# Side-chain swaps in a minibinder for a DUF2262 domain-containing protein

The target is a DUF2262 domain-containing protein.

Target sequence: MARFNFTQDPEEPDLWAAENVPAGDGRPPIHVMIQTDGEEPDSGASKVVKGIIDNLDDHILAAAEFLLDNYSYEHCKKLGIEDDQLLQEETAEAMAEKAVLRALWLFDEDGDGYELWFTLPWDPVHTYDVEFEDGAPVSCSVND

Starting binder sequence: KDRVREKLGRLLRAYRAKGGRGMSEYTLSNIRSLAKQASDEALEYFRKRDPELYEIAMRFRAQ

Here is the predicted structure of the unmutated complex.
């Protein structure tokens, strides 16, 4: 049975987080956050998280379509970014290879809505937060 | 399940932690948009639990 060491956020009692969660395939560990009603996430929430992590390749590829909307090769070149940090092709596959997943945020324990947070090599100071509804990406926002 | 409330809350806490400085226009625009979308129930949630965040939200909502 997959178990996560969720701890309650000190400033937001409805938010629980697990740090250094393995994300497989040589990916860096990720931060997992779950909104609850103030109670510790149960095994159902853990199963939702595990299901998303077990399907990360598909999630990341789907998210990459939305990440591409925030990519401009010409803009990156104007900023002096080296080509080896940029996309070789403007495809979801190329973006999925470059994007680094940092976090998963469930808006509820049922997993009806959640976000995957990415950083991009050419923009390390922003997160690219891709929102999912019912397992499909619906939007991307850029935040500090 | 109030997505607007949860997303706004996270950004408001980040805003406060930075003393309102050093945030990109992207993030400030997102806060403004979310503050304008927030329901009366979401705003009351902040007012009861963290009045400082409520006041920040109301300033952005008024812009």
């Amino acid at each position: 049975m997959a178990r996560f060491n969720f701890t309650q956020d000190p400033e937001e009692p409805d938010l629980w987080a697990a740090e250094n969660v393995p994300a497989g395939d040589g990916r860096p560990p990720i931060h997992v956050m779950i909104q609850t009603d103030g109670e510790e996430p149960d095994s159902g929430a853990s199963k939702v998280v595990k299901g998303i992590i077990d399907n990360l390749d598909d999630h990341i590829l789907a998210a990459a379509e939305f990440l591409l909307d925030n990519y401009s090769y010409e803009h990156c070149k104007k900023l002096g970014i080296e080509d080896d940090q940029l996309l070789q092709e403007e495809t979801a596959e190329a973006m999925a290879e470059k994007a680094v997943l940092r976090a998963l945020w469930l808006f509820d324990e049922d997993g009806d809505g959640y976000e995957l947070w990415f950083t991009l090599p050419w923009d390390p100071v922003h997160t690219y937060d891709v929102e999912f509804e019912d397992g499909a990406p619906v939007s991307c926002s850029v935040n500090d | 399940k109030d997505r607007v409330r949860e997303k706004l809350g996270r950004l408001l806490r980040a805003y406060r932690a930075k003393g309102g400085r050093g945030m990109s226009e992207y993030t400030l625009s997102n806060i403004r948009s979310l503050a304008k979308q927030a329901s009366d129930e979401a705003l009351e949630y902040f007012r009861k639990r963290d009045p400082e965040l409520y006041e920040i939200a109301m300033r952005f909502r008024a812009q």

All structures and changes in binding described here are computed predictions, not measurements.

## Step 1: Ala14 to Lys

Q: What happens when the binder's Ala14, in helix 1, becomes Lys?

A: The swap is predicted to be strongly deleterious. Ala14 has no lasting contact with the target, and with Lys the complex cannot be modelled reliably. Lost contacts cannot explain this, though a long side chain may not fit here. The starting design remains the parent, the design on which the next swap is made.

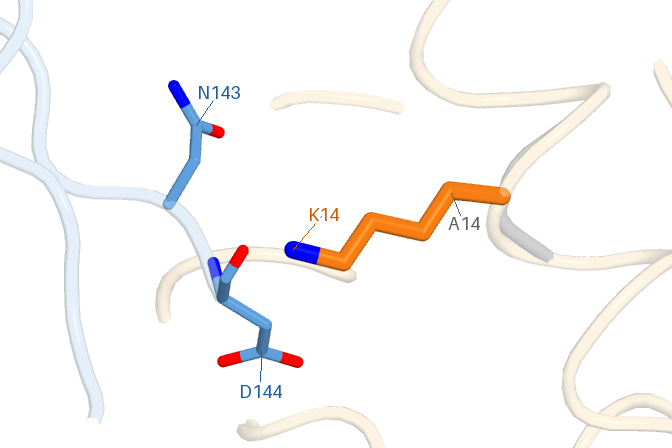
Ala14 to Lys, overlaid on the parent's pose near Asn143 and Asp144, with the old side chain gray, the new one orange and target residues blue. These views use one predicted model apiece and draw its polar contacts as dashes; some don't hold up in repeat predictions, and the text doesn't count them.

## Step 2: Arg49 to His

Q: How does the binder fare with Arg49 to His, in helix 3?

A: Predicted binding is much weaker. Arg49 forms a salt bridge with Asp14 in a target loop, whereas the His variant has no dependable placement. Histidine is shorter and mostly uncharged, so it probably cannot maintain that pairing. Arg49 stays.

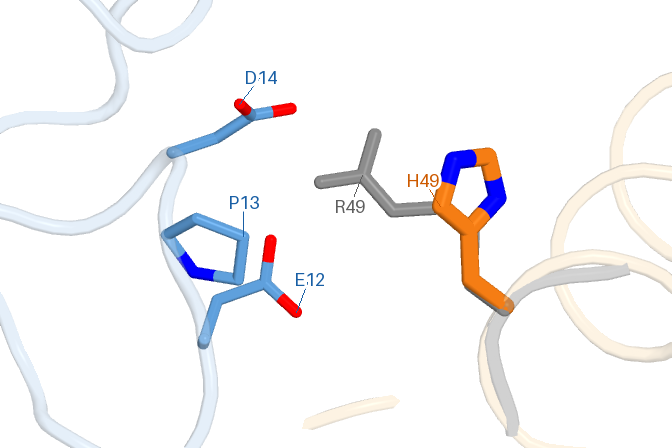
Arg49 to His, overlaid on the parent's pose near target Glu12, Pro13 and Asp14.

## Step 3: Thr27 to Lys

Q: What follows from swapping the binder's Thr27 to Lys, in helix 2?

A: The variant is predicted to bind far worse. Thr27 hydrogen-bonds to the backbone and side chain of the target's Asp144, and with Lys the binding mode becomes uncertain. Although lysine complements an acid in charge, this spot seems to need the short reach of a hydroxyl. The parent is unchanged.

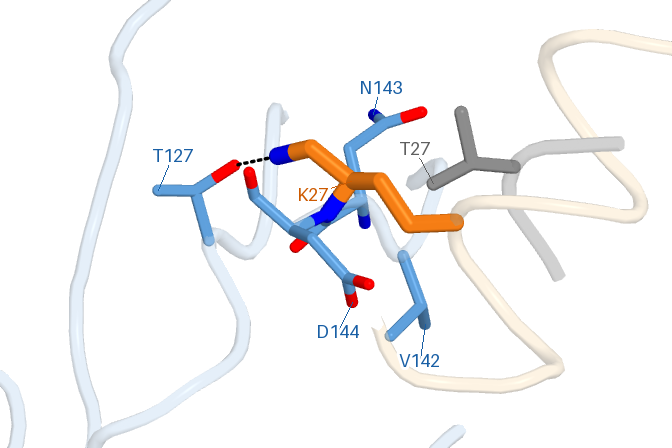
Thr27 to Lys, with target Thr127, Val142, Asn143 and Asp144.

## Step 4: Lys7 to Arg

Q: What is the effect of Lys7 to Arg, in the binder's first helix?

A: It is predicted to destabilize the complex greatly. Lys7 lies against the target's Phe107 and forms salt bridges with Glu115 and Glu131. Arginine keeps the charge, yet no convincing complex emerges. Its broader tip may fit poorly, which suggests that shape matters here as well as charge. Lys7 is retained.

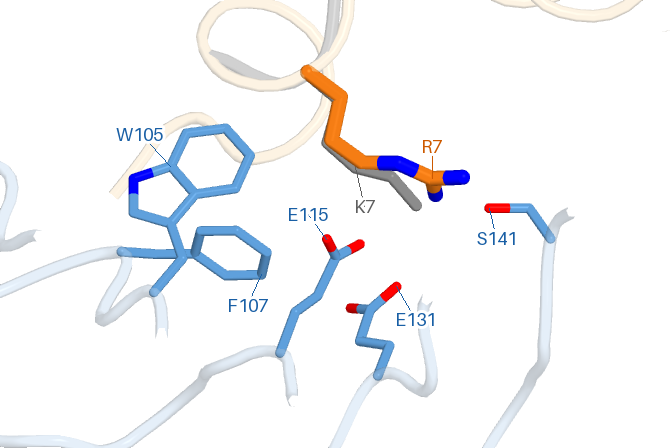
Lys7 to Arg, overlaid on the parent's pose near target Trp105, Phe107, Glu115 and Glu131.

## Step 5: Asn30 to Asp

Q: How does Asn30 to Asp, in helix 2 of the binder, turn out?

A: This variant is expected to be a weaker binder. Asn30 hydrogen-bonds to the target's Val142 backbone and to Asn143, while the Asp variant cannot be positioned with certainty. Aspartate has nearly the same shape, but it lacks the amide's hydrogen-bond donor and brings negative charge to an acidic target. Either could be responsible, and the swap is dropped.

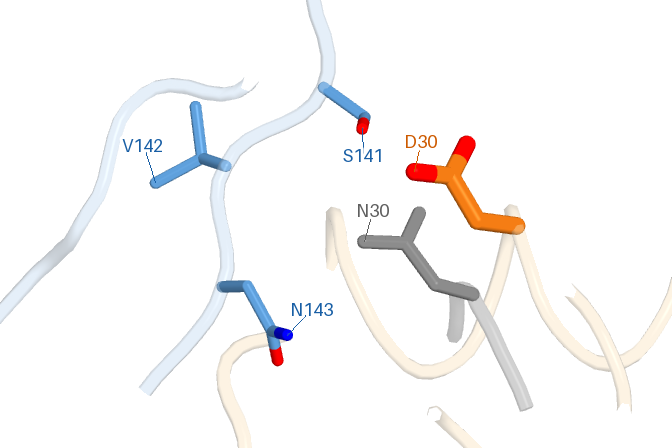
Asn30 to Asp, with target Ser141, Val142 and Asn143.

## Step 6: Arg49 to Phe

Q: What does Arg49 to Phe do in the binder's third helix?

A: The predicted result is much weaker binding. Phenylalanine cannot form arginine's salt bridge with target Asp14, and the variant finds no reliable orientation. Together with the His result, this suggests that the acidic loop needs a long, positively charged partner. The parent keeps Arg49.

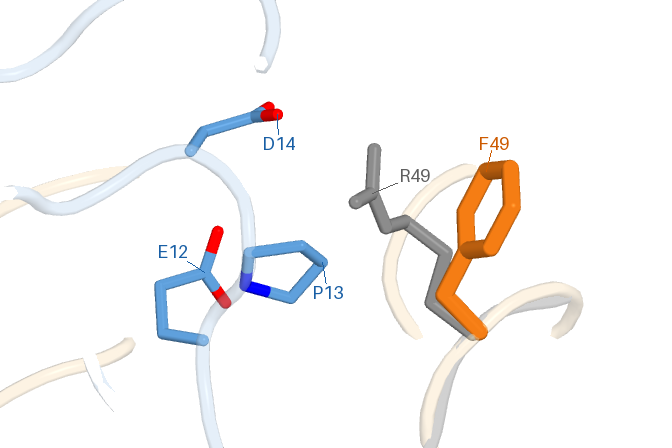
Arg49 to Phe, overlaid on the parent's pose near target Glu12, Pro13 and Asp14.

## Step 7: Leu11 to Phe

Q: How does the binder respond to Leu11 to Phe, in helix 1?

A: It is predicted to bind worse. Leu11 rests against the target's Asn143, and with Phe the arrangement of the chains is in doubt. Both side chains are hydrophobic, so the larger, rigid ring may simply fit less well. The swap is not kept.

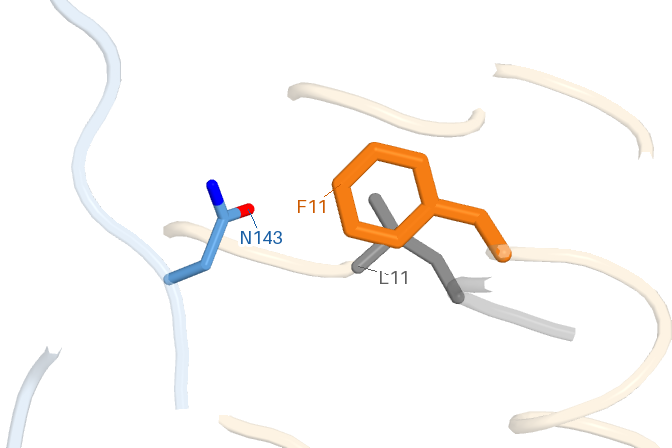
Leu11 to Phe, with target Asn143.

## Step 8: Leu11 to Pro

Q: And what comes of the binder's Leu11 to Pro?

A: A large destabilization of the complex is predicted. No trustworthy model shows what replaces leucine's contact with target Asn143. Proline offers less side chain for packing and lacks the backbone hydrogen a helix needs, so it may also distort helix 1. Leu11 stays.

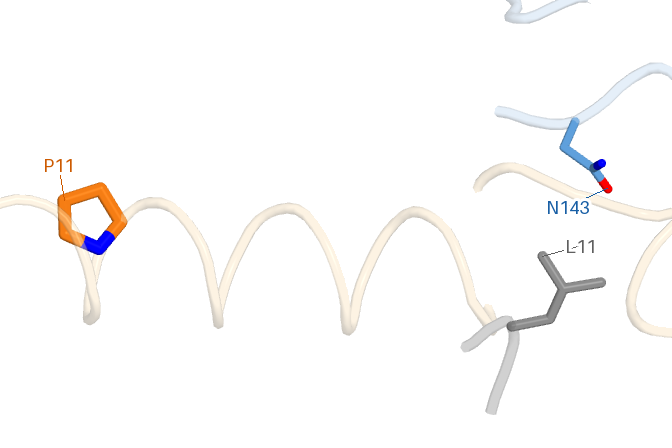
Leu11 to Pro, overlaid on the parent's pose near target Asn143.

## Step 9: Ser33 to Glu

Q: What happens when the binder's Ser33, in helix 2, becomes Glu?

A: The swap is predicted to be beneficial. Neither side chain makes a persistent contact with the target, so the contacts do not explain the gain. Glutamate generally favors helices more than serine and might steady helix 2, but that is conjecture. The Glu33 design becomes the parent.

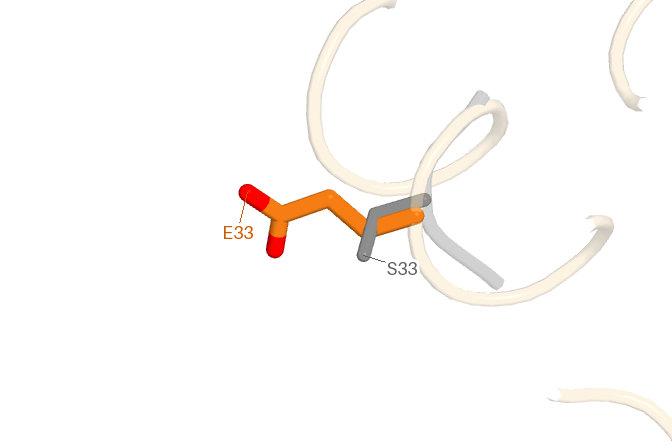
Ser33 to Glu, with no target residue near enough to draw.

## Step 10: Ala14 to Lys

Q: How does Ala14 to Lys fare in the binder that carries Glu33?

A: Predicted binding is far weaker, as in step 1. Ala14 still has no regular partner on the target, and the Lys variant again lacks a well-defined binding mode. The repeat suggests that a position can be restrictive without touching the target. Ala14 is retained.

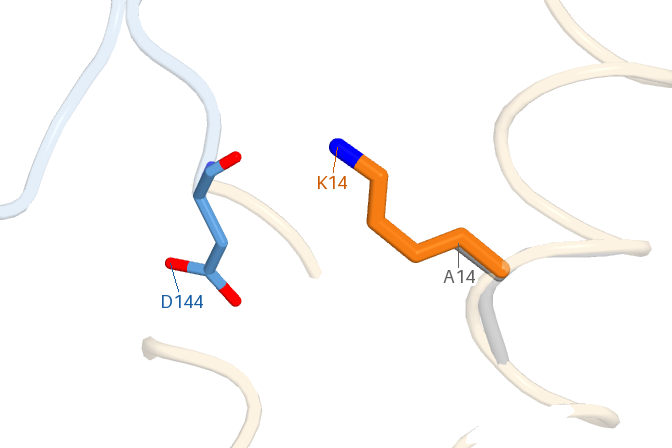
Ala14 to Lys, overlaid on the parent's pose near target Asp144.

## Step 11: Met23 to Gln

Q: What is the effect of Met23 to Gln, in the binder loop before helix 2?

A: It is predicted to be highly deleterious. Met23 only grazes the target's Asp144, yet the Gln variant cannot be placed reliably. So marginal a contact hardly accounts for the loss; perhaps the nonpolar methionine supports the binder's own loop. The parent is unchanged.

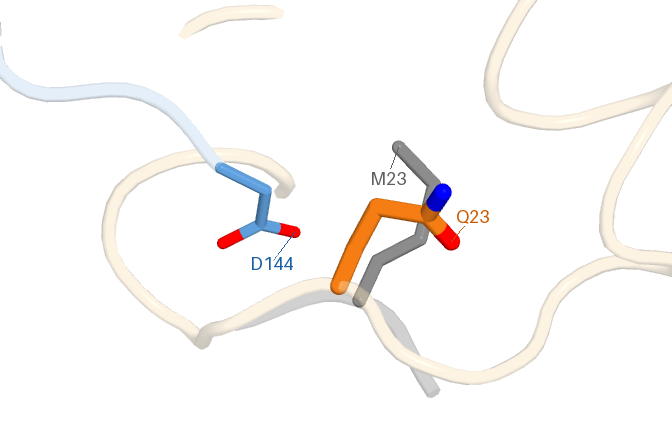
Met23 to Gln, overlaid on the parent's pose near target Asp144.

## Step 12: Arg10 to Tyr

Q: What follows from swapping the binder's Arg10 to Tyr, in helix 1?

A: Predicted binding is stronger. In the parent, Arg10 lies against the target's Trp105 and Trp117 and forms a salt bridge with Asp129. Tyr10 gives up the bridge, keeps the tryptophan contacts and also reaches target Met33. A flat ring probably suits this nonpolar patch on the target's strands better than a charged chain.

Other contacts shift too. The binder's Arg3 gains a salt bridge with target Glu115 and stops packing against Glu133, while its Lys7 moves its packing from Phe107 to Glu115. Binder Glu6 now meets Phe107, and Lys1 loses a bridge with target Asp110. Tyr10 joins Glu33 in the new parent.

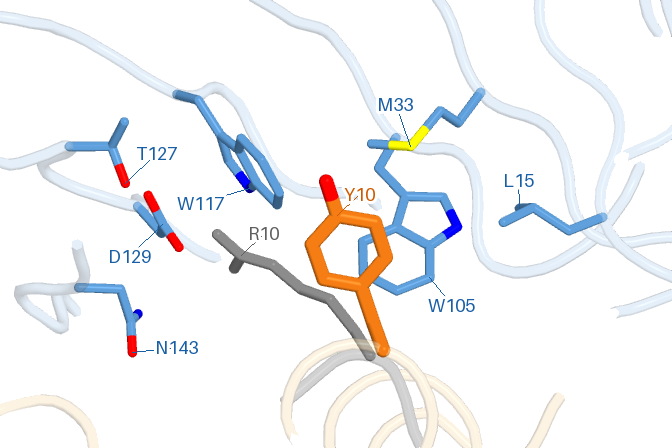
Arg10 to Tyr, with target Met33, Trp105, Trp117 and Asp129.

## Step 13: Arg3 to Leu

Q: How does Arg3 to Leu, early in the binder's first helix, turn out?

A: The variant is expected to be a much weaker binder. Arg3 leans on the target's Phe107 and Glu131 and forms salt bridges with Glu115 and Glu131. With Leu, the modelled complex is unreliable. Leucine is shorter and uncharged, so it likely sacrifices both the ionic pairing and some packing. Arg3 stays.

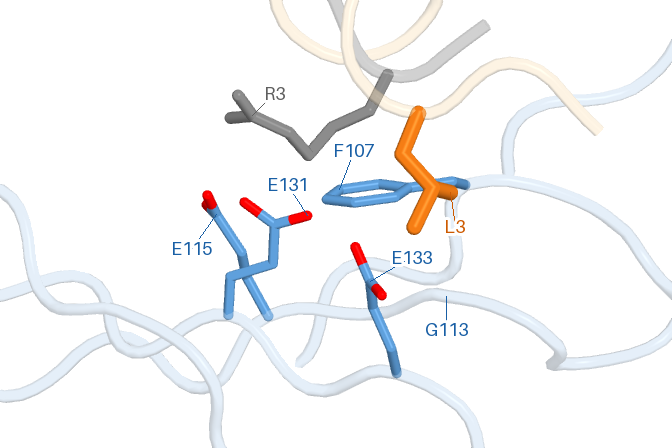
Arg3 to Leu, with target Phe107, Glu115, Glu131 and Glu133.

## Step 14: Arg3 to Phe

Q: What about Arg3 to Phe in the same binder?

A: It is predicted to bind worse, though the loss is smaller than with Leu. Phe3 preserves the packing against target Phe107 and Glu131 but forms no salt bridges. Elsewhere, binder Lys7 gains contact with target Trp105, and binder Tyr45 loses a hydrogen bond to target Glu12. The ring appears to replace arginine's packing without making up for its charge. The swap is dropped.

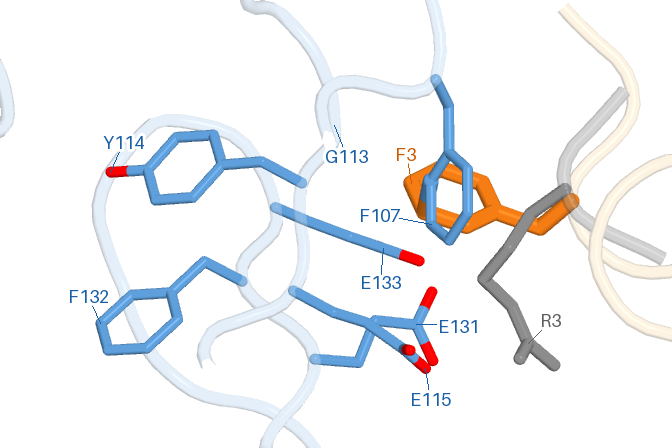
Arg3 to Phe, with target Phe107, Glu115, Glu131 and Glu133.

## Step 15: Lys7 to Tyr

Q: How does the binder fare with Lys7 to Tyr, in helix 1?

A: The swap is predicted to destabilize the complex severely. In this parent, Lys7 runs alongside the target's Glu115 and forms salt bridges with it and Asp129. Tyrosine cannot supply that charge, and the variant's placement is uncertain. Since Arg also fares badly, the site seems to favor lysine's slender shape and charge together. Lys7 is retained.

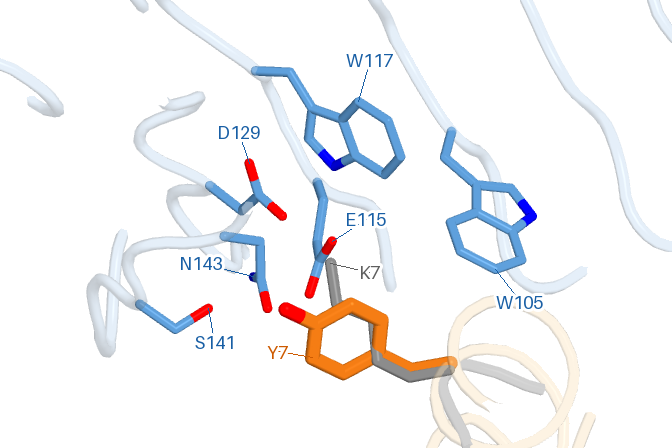
Lys7 to Tyr, overlaid on the parent's pose near target Trp105, Glu115, Trp117 and Asp129.

## Step 16: Met23 to His

Q: What does Met23 to His do in the binder's loop?

A: Predicted binding is weaker. Where Met23 only brushes target Asp144, His23 hydrogen-bonds to it, but the binder's Tyr26 loses its packing against target His126. As with Gln, a more polar residue may unsettle the loop and the helix that follows, at a cost the new bond does not repay. Met23 stays.

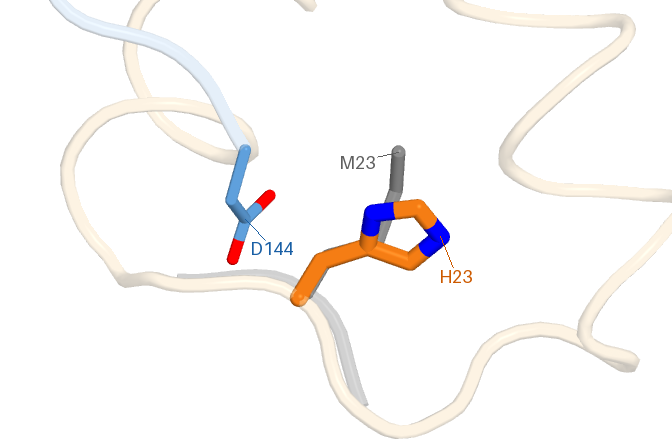
Met23 to His, with target Asp144.

## Step 17: Glu6 to Tyr

Q: What happens when the binder's Glu6, in helix 1, becomes Tyr?

A: The swap is predicted to stabilize the complex. Glu6 hydrogen-bonds to target Gln35 and contacts Gln35, Trp105 and Phe107, but it sits close to the target's similarly charged Glu12. Tyr6 loses the hydrogen bond and keeps the packing. Elsewhere, binder Leu11 regains contact with target Asn143, and binder Tyr45 settles against Glu12. Relief of charge repulsion and a ring beside aromatic neighbors may both contribute. Tyr6 is carried forward.

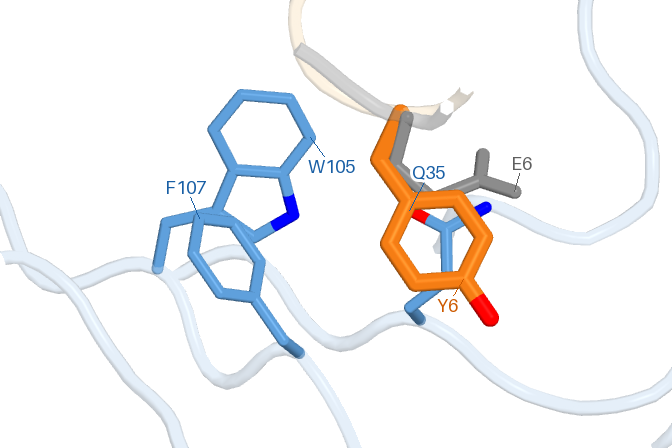
Glu6 to Tyr, with target Gln35, Trp105 and Phe107.

## The resulting design

The best design combines Ser33 to Glu, Arg10 to Tyr and Glu6 to Tyr. It is predicted to bind far better than the starting design, with a confidently modelled interface.

Final binder sequence: KDRVRYKLGYLLRAYRAKGGRGMSEYTLSNIRELAKQASDEALEYFRKRDPELYEIAMRFRAQ

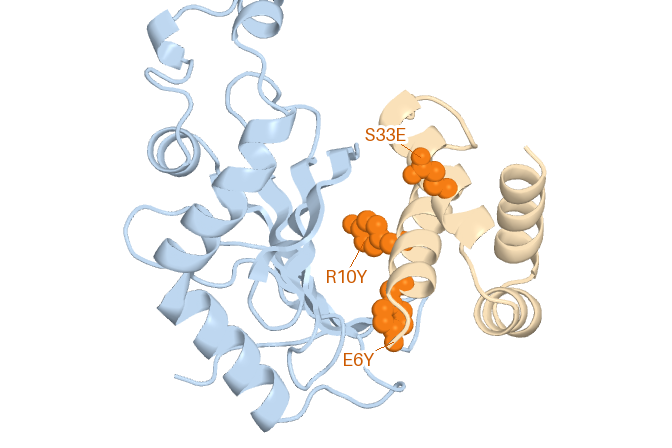
The whole final complex, with the target pale blue, the binder pale orange and side chains that differ from the start as orange spheres.

## What this target wants from a binder

The predictions favor an aromatic center flanked by positive charge. On binder helix 1, Tyr6 and Tyr10 cover the target patch formed by Met33, Gln35, Trp105, Phe107 and Trp117. Beside them, Arg3 pairs with target Glu131, and Lys7 with Glu115 and Asp129. The target's acidic loop at Glu11, Glu12 and Asp14 is met by the binder's Arg13, Arg16, Tyr45 and Arg49, of which only Arg49 is tested by a swap.

Along the target's last residues, Val142 to Asp144, the models favor short, neutral hydrogen bonders such as the binder's Thr27 and Asn30, joined by the untested Ser24. Binder Leu11 and Tyr26 add packing there. Ala14, Met23 and Glu33 are also preferred in the binder, for reasons the contacts leave unclear.

The predictions argue against removing the binder's charge at positions 3, 7 or 49, enlarging Lys7 or Leu11, putting proline at 11 or an acid at 6 or 30, and making Met23 more polar. Positive charge is not favored everywhere on this acidic target: lysine at binder positions 14 and 27 is predicted to be very costly, and at position 10, facing the target's tryptophans, an aromatic ring is preferred to arginine.